# A minibinder against a grass trafficking protein particle complex subunit

The binder covered one face of a helix, together with a neighboring strand and loop, on a trafficking protein particle complex subunit from Poaceae. This surface had aromatic and small nonpolar side chains in the middle and acidic residues at either end.

Target sequence: MASTACFVIVSKNDIPIYEAEVGSAPKKEDLAYQHQFILHAALDVVQDLAWSTNAMFLKSVDRFNDLVVSGYVTAGHVRFMLLHDSRSEDGIKSFFQEVHELYIKIFLNPLYLPGSRITSSHFDTKVRALARRYL

Starting binder, 86 residues: MGEYFRLLDEIERWINEQRIPSKDKEDLRSLVEYIRRYTRRIEKKKDPERKRSMIEPLRAFIQFLIYLAEKTLREAEEARRRGGHN

Predicted complex (target, then binder):
Amino acid sequence: MASTACFVIVSKNDIPIYEAEVGSAPKKEDLAYQHQFILHAALDVVQDLAWSTNAMFLKSVDRFNDLVVSGYVTAGHVRFMLLHDSRSEDGIKSFFQEVHELYIKIFLNPLYLPGSRITSSHFDTKVRALARRYL
Amino acid sequence: MGEYFRLLDEIERWINEQRIPSKDKEDLRSLVEYIRRYTRRIEKKKDPERKRSMIEPLRAFIQFLIYLAEKTLREAEEARRRGGHN
Repeated sequence: MASTACFVIVSKNDIPIYEAEVGSAPKKEDLAYQHQFILHAALDVVQDLAWSTNAMFLKSVDRFNDLVVSGYVTAGHVRFMLLHDSRSEDGIKSFFQEVHELYIKIFLNPLYLPGSRITSSHFDTKVRALARRYL
Repeated sequence: MGEYFRLLDEIERWINEQRIPSKDKEDLRSLVEYIRRYTRRIEKKKDPERKRSMIEPLRAFIQFLIYLAEKTLREAEEARRRGGHN
């Protein structure tokens, strides 16, 4: 039974600002490291695609075995990335769109420094609830 | 960039020669091919700054591949030793 779902938000400067394991956590440290490698390697593909398309949702930017990386690029070049085991395309798109709404509220908060880590527990709780709903 | 391709070829040959379960060999070979694809992307980049920023991660991932291959062999050897004690 496939259960991988690792979600990351990356700033325009390629710095991770939010990370959440929203599926089953890897039991092995080696597997967790491999997942981070795949997400990092996929950033290059997302960057190239963002310059070549107006679409925000990028359903499949990279693959490794049964794992797929999906992406979502905002107008400010913040990227949402999900490493998953071939979950529903419509579900992933809906998840990204709803997280984008939450992110906009963070970005517009005058106390938030753009590009800094998102440490709000409220945001984290809502992201995880959205993952349960759509992923 | 040729040096990284030769290194990946050598690692793959080493993996194929070891007494490691077939599934583990296939998993390791998949990782080799993924890293080889990443190396090809670096090679095709026109921007020297982007190429440089991708090389440090490449070295780290090749080091991880070597570590994982050696660990997998050690675990396979340990399993064979335990299976011989009944």

At the start, binder helix 2 lay against target Phe37, Ile38, Ala41 and Val45 and the stretch from Asp62 to Asn65. Binder helix 3 ran along the target helix from Asp48 to Asp30. Each trial made one or more swaps in the working design, the best found up to that point, and was judged against it. All structures and binding effects here were predicted by computation, and none was measured in a laboratory.

## The surface from target Ala41 to Asp48

In trial 1, swapping binder Arg50 to Asn was computed to be neutral and was not kept. The arginine, on helix 3, had formed salt bridges with target Asp44 and Asp48 and rested against Gln47, whereas asparagine made no lasting contact. Binder Lys45 paired with the same aspartates, which may have cushioned the loss.

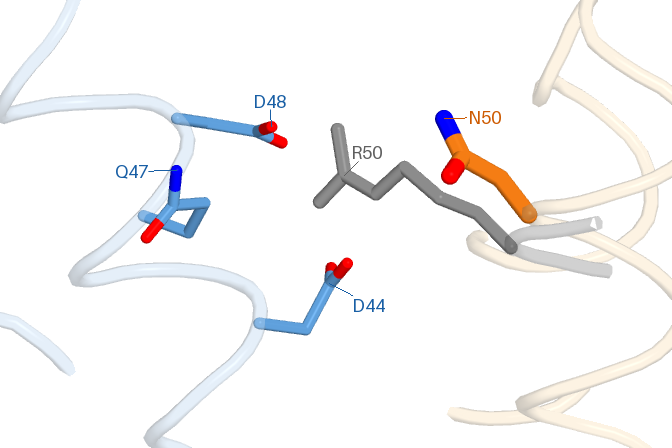
Binder Arg50 (gray) to Asn (orange) is shown with target Asp44, Gln47 and Asp48 (blue). Each close-up shows one of several predicted models, with close polar atoms joined by dashes; a bond that most other predictions lack is treated as absent in the text.

Trial 2 combined binder Arg41 to Ile with Arg50 to Asn and was computed to be strongly unfavorable. Arg41, on helix 2, had hydrogen bonded to the backbone of target Ala41, paired with Asp44 and touched Val45. The variant could not be placed reliably on the target and was discarded. Since Arg50 to Asn alone was tolerated, the damage probably came from replacing Arg41 or from removing both charges together.

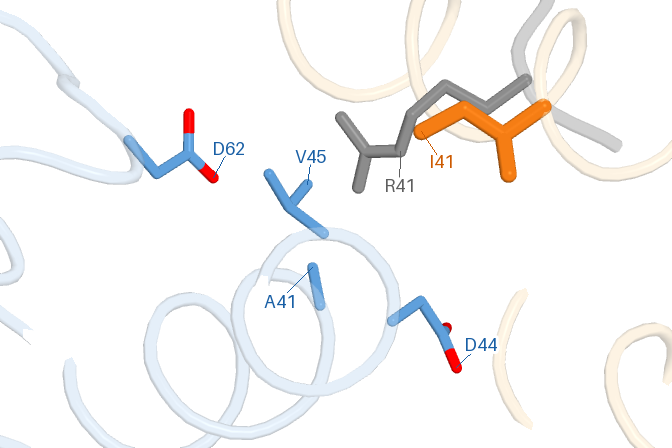
Binder Arg41 to Ile is shown with target Ala41, Asp44, Val45 and Asp62.

Binder Met54 to Gln, in trial 3, made no appreciable computed difference and was not adopted. On helix 3, packing against target Asp44 gave way to a hydrogen bond. Binder Arg41 traded its bonds to target Ala41 and Asp44 for a salt bridge with Asp62, and binder Phe64 left target Asp30. The gains and losses may have balanced.

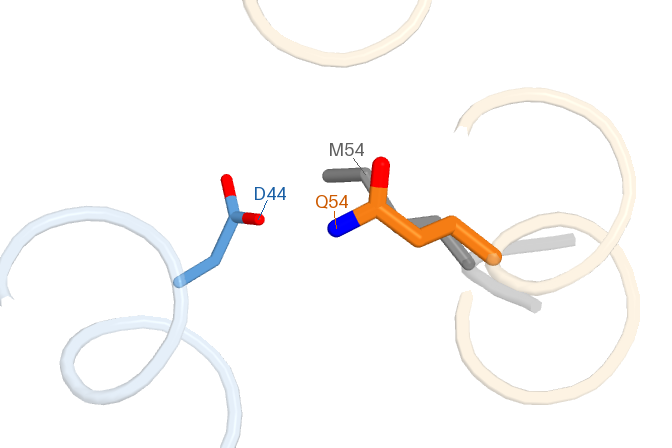
Binder Met54 to Gln is shown beside target Asp44.

Trial 4, binder Tyr38 to Leu, was computed to be favorable and gave a new working design. Both side chains reached from helix 2 to target Ala41. Elsewhere, binder Ala60 gained contact with target Phe37, while binder Phe64 lost contact with target Asp30. The smaller, nonpolar leucine may have let the helices settle more snugly on this hydrophobic patch.

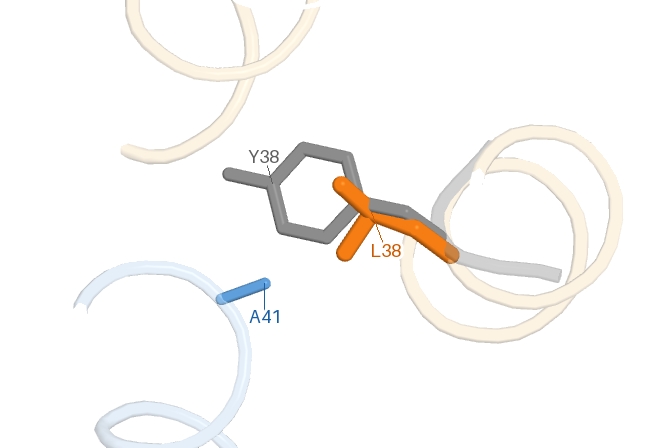
Binder Tyr38 to Leu is shown beside target Ala41.

## Target Asp30 and the margins of the site

In trial 5, binder Leu68 to Asn was computed to be unfavorable, so leucine stayed. It had leaned on target Asp30 from helix 3, and asparagine held no stable contact. Binder Tyr67 also lost its hydrogen bond to that aspartate, although binder Phe64 regained contact with it. Leucine's nonpolar bulk plausibly helped seat this end of the helix.

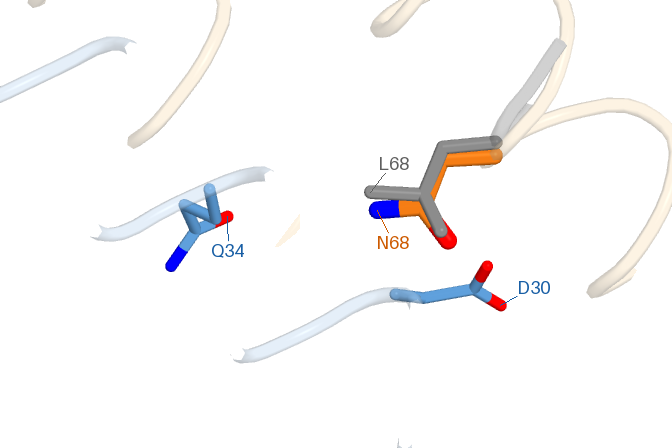
Binder Leu68 to Asn is shown with target Asp30 and Gln34.

Trial 6 paired binder Ser22 to Ala with Glu26 to Arg and was computed to be neutral. Neither helix 2 position engaged the target before or after, which probably explained why even a charge reversal mattered little. Neither swap was retained.

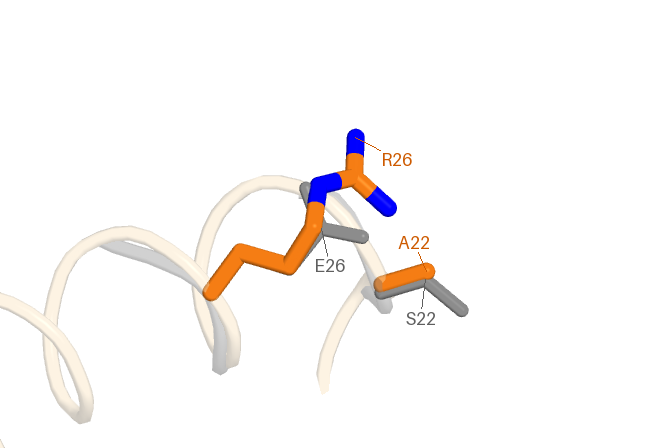
Binder Ser22 to Ala and Glu26 to Arg are shown, with no target residue near enough to draw.

## Target Asp44 and the adjoining aromatic residues

Changing binder Arg41 to Lys in trial 7 was computed to be unfavorable, and arginine remained. Lysine formed a salt bridge with target Asp62 in place of arginine's hydrogen bond to the Ala41 backbone and its packing on Val45. Positive charge alone thus seemed insufficient, and arginine's longer reach and flat guanidinium group may have fitted the target helix better.

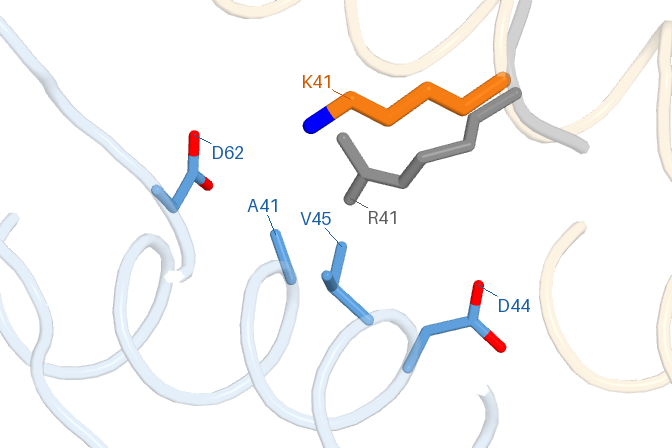
Binder Arg41 to Lys is shown with target Ala41, Asp44, Val45 and Asp62.

For binder Met54 to Asn, in trial 8, the computed effect was neutral, and methionine stayed. Like glutamine, asparagine replaced packing on target Asp44 with a hydrogen bond. The position appeared to accept either kind of contact.

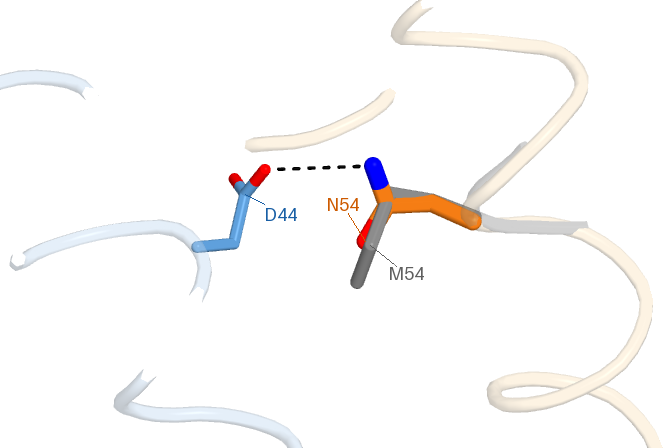
Binder Met54 to Asn is shown beside target Asp44.

Trial 9 joined binder Leu31 to Asn with Phe61 to Val, a pair computed to be strongly unfavorable and dropped. Leu31 on helix 2 had rested on target Phe64, and binder Phe61 on helix 3 had met target Phe37. No dependable bound arrangement emerged for the variant. Reduced hydrophobic packing on both helices was a likely cause, but the swaps' effects could not be separated.

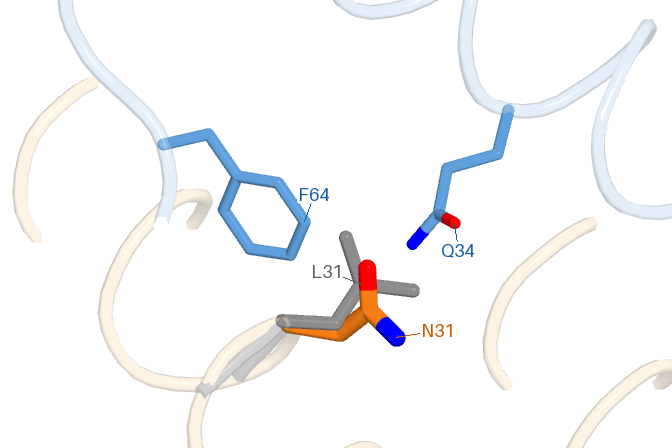
Binder Leu31 to Asn is overlaid on the earlier design's pose, with target Gln34 and Phe64.

In trial 10, binder Lys45 to Tyr with Arg50 to Tyr was computed to be highly unfavorable and was rejected. Lys45, in a loop, and Arg50 had each formed salt bridges with target Asp44 and Asp48, and the variant's position on the target was uncertain. Given the earlier tolerance of Asn50, this acidic patch may have needed at least one of these positive charges, though the bulky rings could also have interfered.

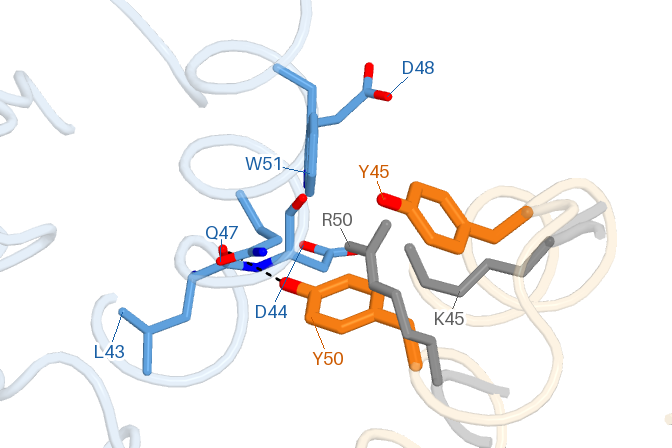
Binder Lys45 to Tyr and Arg50 to Tyr are shown with target Leu43, Asp44, Gln47, Asp48 and Trp51.

## The helix face around target Phe37

Trial 11 introduced binder Ile35 to Leu and Pro57 to Phe, which together were computed to be favorable and were carried forward. Position 35 on helix 2 had no persistent target contact in either form. On helix 3, proline had touched only target His40, whereas phenylalanine spanned Phe37, His40 and Ala41. Binder Tyr34 lost contact with target Ile38, as did binder Ala60 with target Phe37. Broader packing and removal of a helix-straining proline could explain the gain, although a contribution from Leu35 was not excluded.

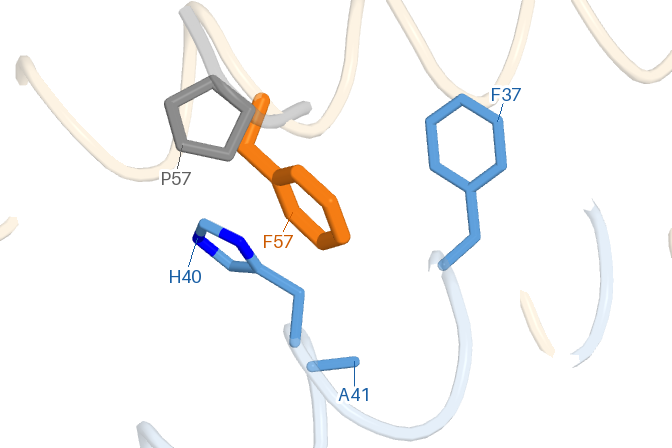
Binder Pro57 to Phe is shown with target Phe37, His40 and Ala41.

Binder Phe57 to Tyr, in trial 12, was computed to be unfavorable and was set aside. Tyrosine kept the same packing partners and added a hydrogen bond to the backbone of target Phe37. Binder Tyr34 regained target Ile38, and binder Arg41 paired with target Asp62. These added contacts did not explain the decline, which perhaps reflected the cost of burying a hydroxyl group.

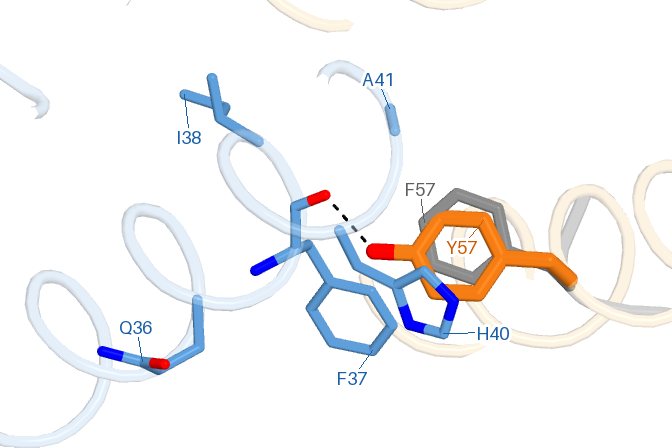
Binder Phe57 to Tyr is shown with target Gln36, Phe37, Ile38, His40 and Ala41.

Trial 13, binder Phe64 to Ile, was computed to be unfavorable and left the working design unchanged. The ring on helix 3 had covered target Tyr33, Gln34 and Phe37, but isoleucine reached only Phe37. Binder Ala60 regained target Phe37, while binder Tyr34 lost target Ala41. A short, branched side chain seemed unable to span this patch.

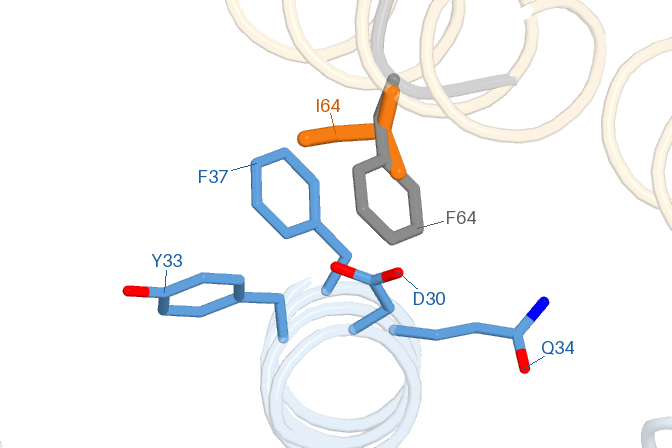
Binder Phe64 to Ile is shown with target Asp30, Tyr33, Gln34 and Phe37.

In trial 14, binder Leu31 to His and Phe57 to Leu were together computed to be unfavorable, and neither was kept. His31 still met target Phe64, and binder Leu57 still met target Phe37, His40 and Ala41. Among several gains and losses elsewhere, binder Ser30 stopped packing against target Phe64, and binder Tyr34 against target Ala41. Greater polarity at position 31 or a smaller surface at 57 could have been responsible.

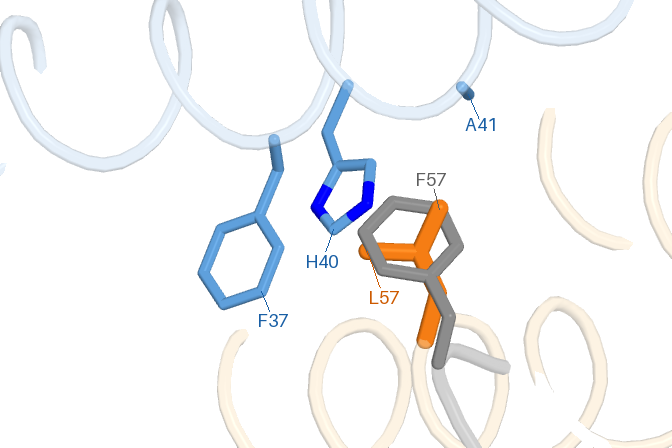
Binder Phe57 to Leu is shown with target Phe37, His40 and Ala41.

Swapping binder Phe64 to Asn in trial 15 was computed to be unfavorable, so phenylalanine stayed. Asparagine kept target Phe37 but gave up Tyr33 and Gln34. Binder Tyr34 also lost target Ala41, and binder Tyr67 lost its hydrogen bond to target Asp30. The resemblance to isoleucine suggested that lost coverage mattered more than polarity.

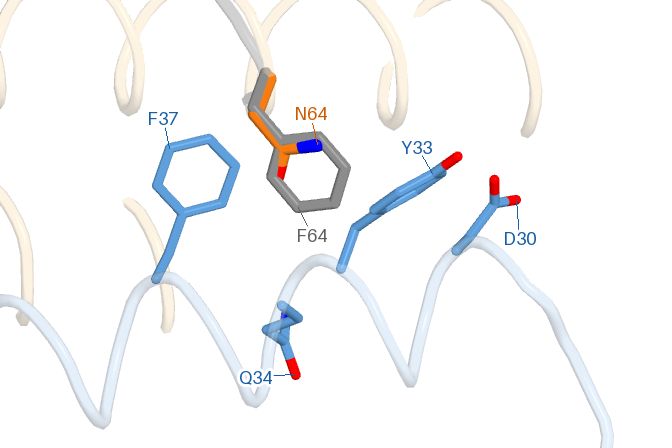
Binder Phe64 to Asn is shown with target Asp30, Tyr33, Gln34 and Phe37.

## The target strand and the helix beside it

Trial 16, binder Tyr34 to Ile, was computed to be strongly unfavorable and was discarded. From helix 2, tyrosine had lain against target Ala41, Asp62 and Phe64 and hydrogen bonded to Asp62. With isoleucine, the prediction settled on no trustworthy complex. Tyrosine probably tied the target's helix and strand together through its ring and hydroxyl, both of which isoleucine lacked.

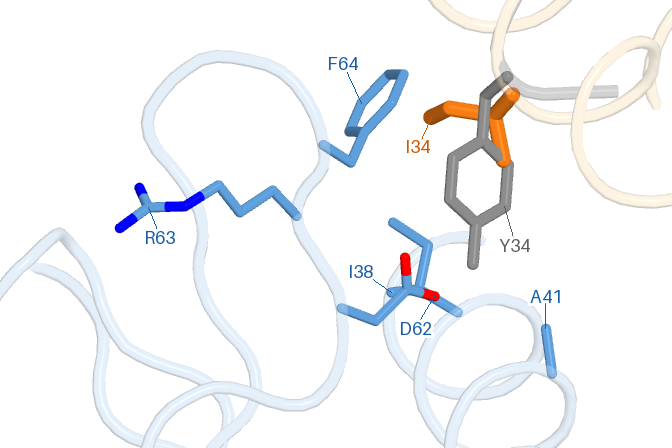
Binder Tyr34 to Ile is overlaid on the earlier design's pose, with target Ile38, Ala41, Asp62, Arg63 and Phe64.

Binder Tyr34 to Met with Phe61 to Tyr, in trial 17, was computed to be highly unfavorable and was not retained. The bound geometry was too uncertain to assign contacts. Methionine could not reproduce the hydrogen bond to target Asp62, and the preceding trial suggested that losing binder Tyr34 might suffice. A new hydroxyl near target Phe37 could also have contributed.

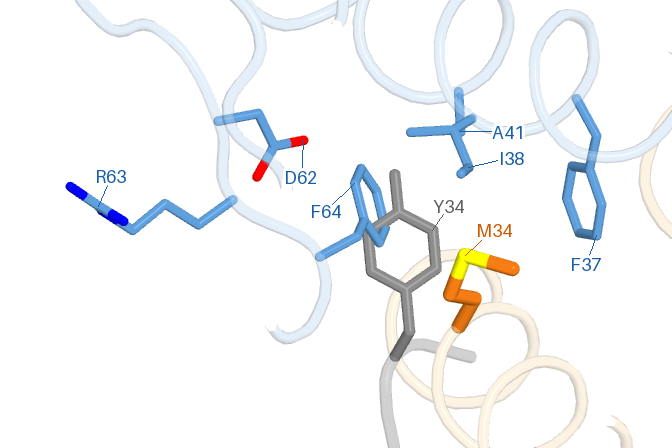
Binder Tyr34 to Met is shown with target Phe37, Ile38, Ala41, Asp62, Arg63 and Phe64.

In trial 18, binder Phe64 to Met was computed to be unfavorable and was rejected. Methionine reached target Gln34 and Phe37 but not Tyr33. Every replacement at this position had lost Tyr33, suggesting that the broad aromatic ring supplied coverage the others could not.

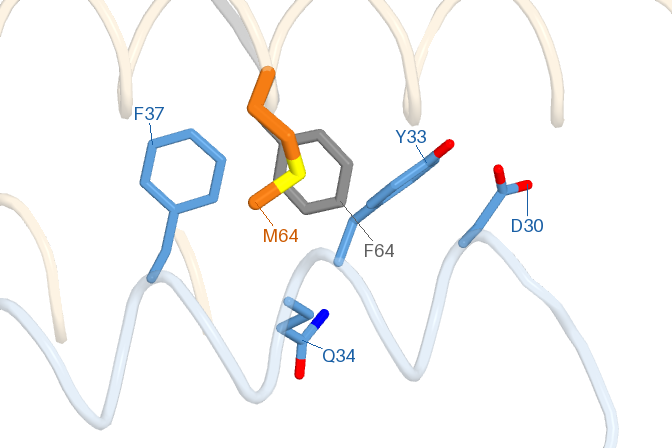
Binder Phe64 to Met is shown with target Asp30, Tyr33, Gln34 and Phe37.

## The whole interface

The best design came from trial 11 and carried Ile35 to Leu, Tyr38 to Leu and Pro57 to Phe. It was computed to be far more favorable than the start, and its interface was predicted with confidence.

Final binder sequence: MGEYFRLLDEIERWINEQRIPSKDKEDLRSLVEYLRRLTRRIEKKKDPERKRSMIEFLRAFIQFLIYLAEKTLREAEEARRRGGHN

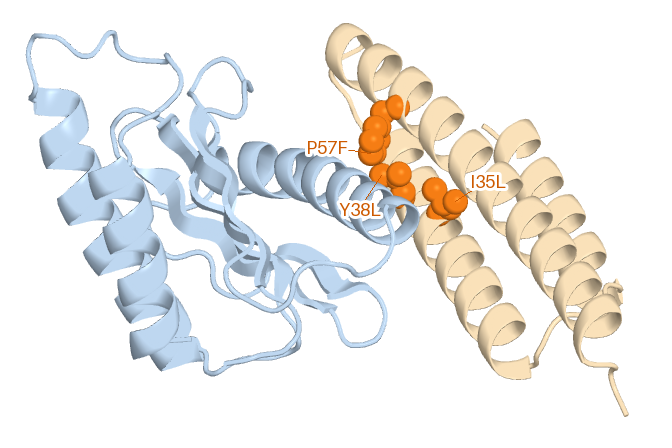
The final complex is shown with the target in pale blue, the binder in pale orange and the changed side chains as orange spheres.

The predictions favored a binder with a nonpolar, largely aromatic center: Tyr34 between the target's helix and strand, Phe57 over target Phe37, His40 and Ala41, and binder Phe64 reaching target Tyr33. Leucine was preferred to tyrosine at binder position 38 and to asparagine at 68. Binder Leu31 and Phe61 also appeared useful, though they were changed only in paired swaps. Toward target Asp44 and Asp48, the predictions favored arginine at binder position 41 and probably a positive charge at 45 or 50, while position 54 tolerated amides. The changes to avoid were shrinking the aromatic side chains at binder positions 34 and 64, adding a hydroxyl at 57, and removing several positive charges at once.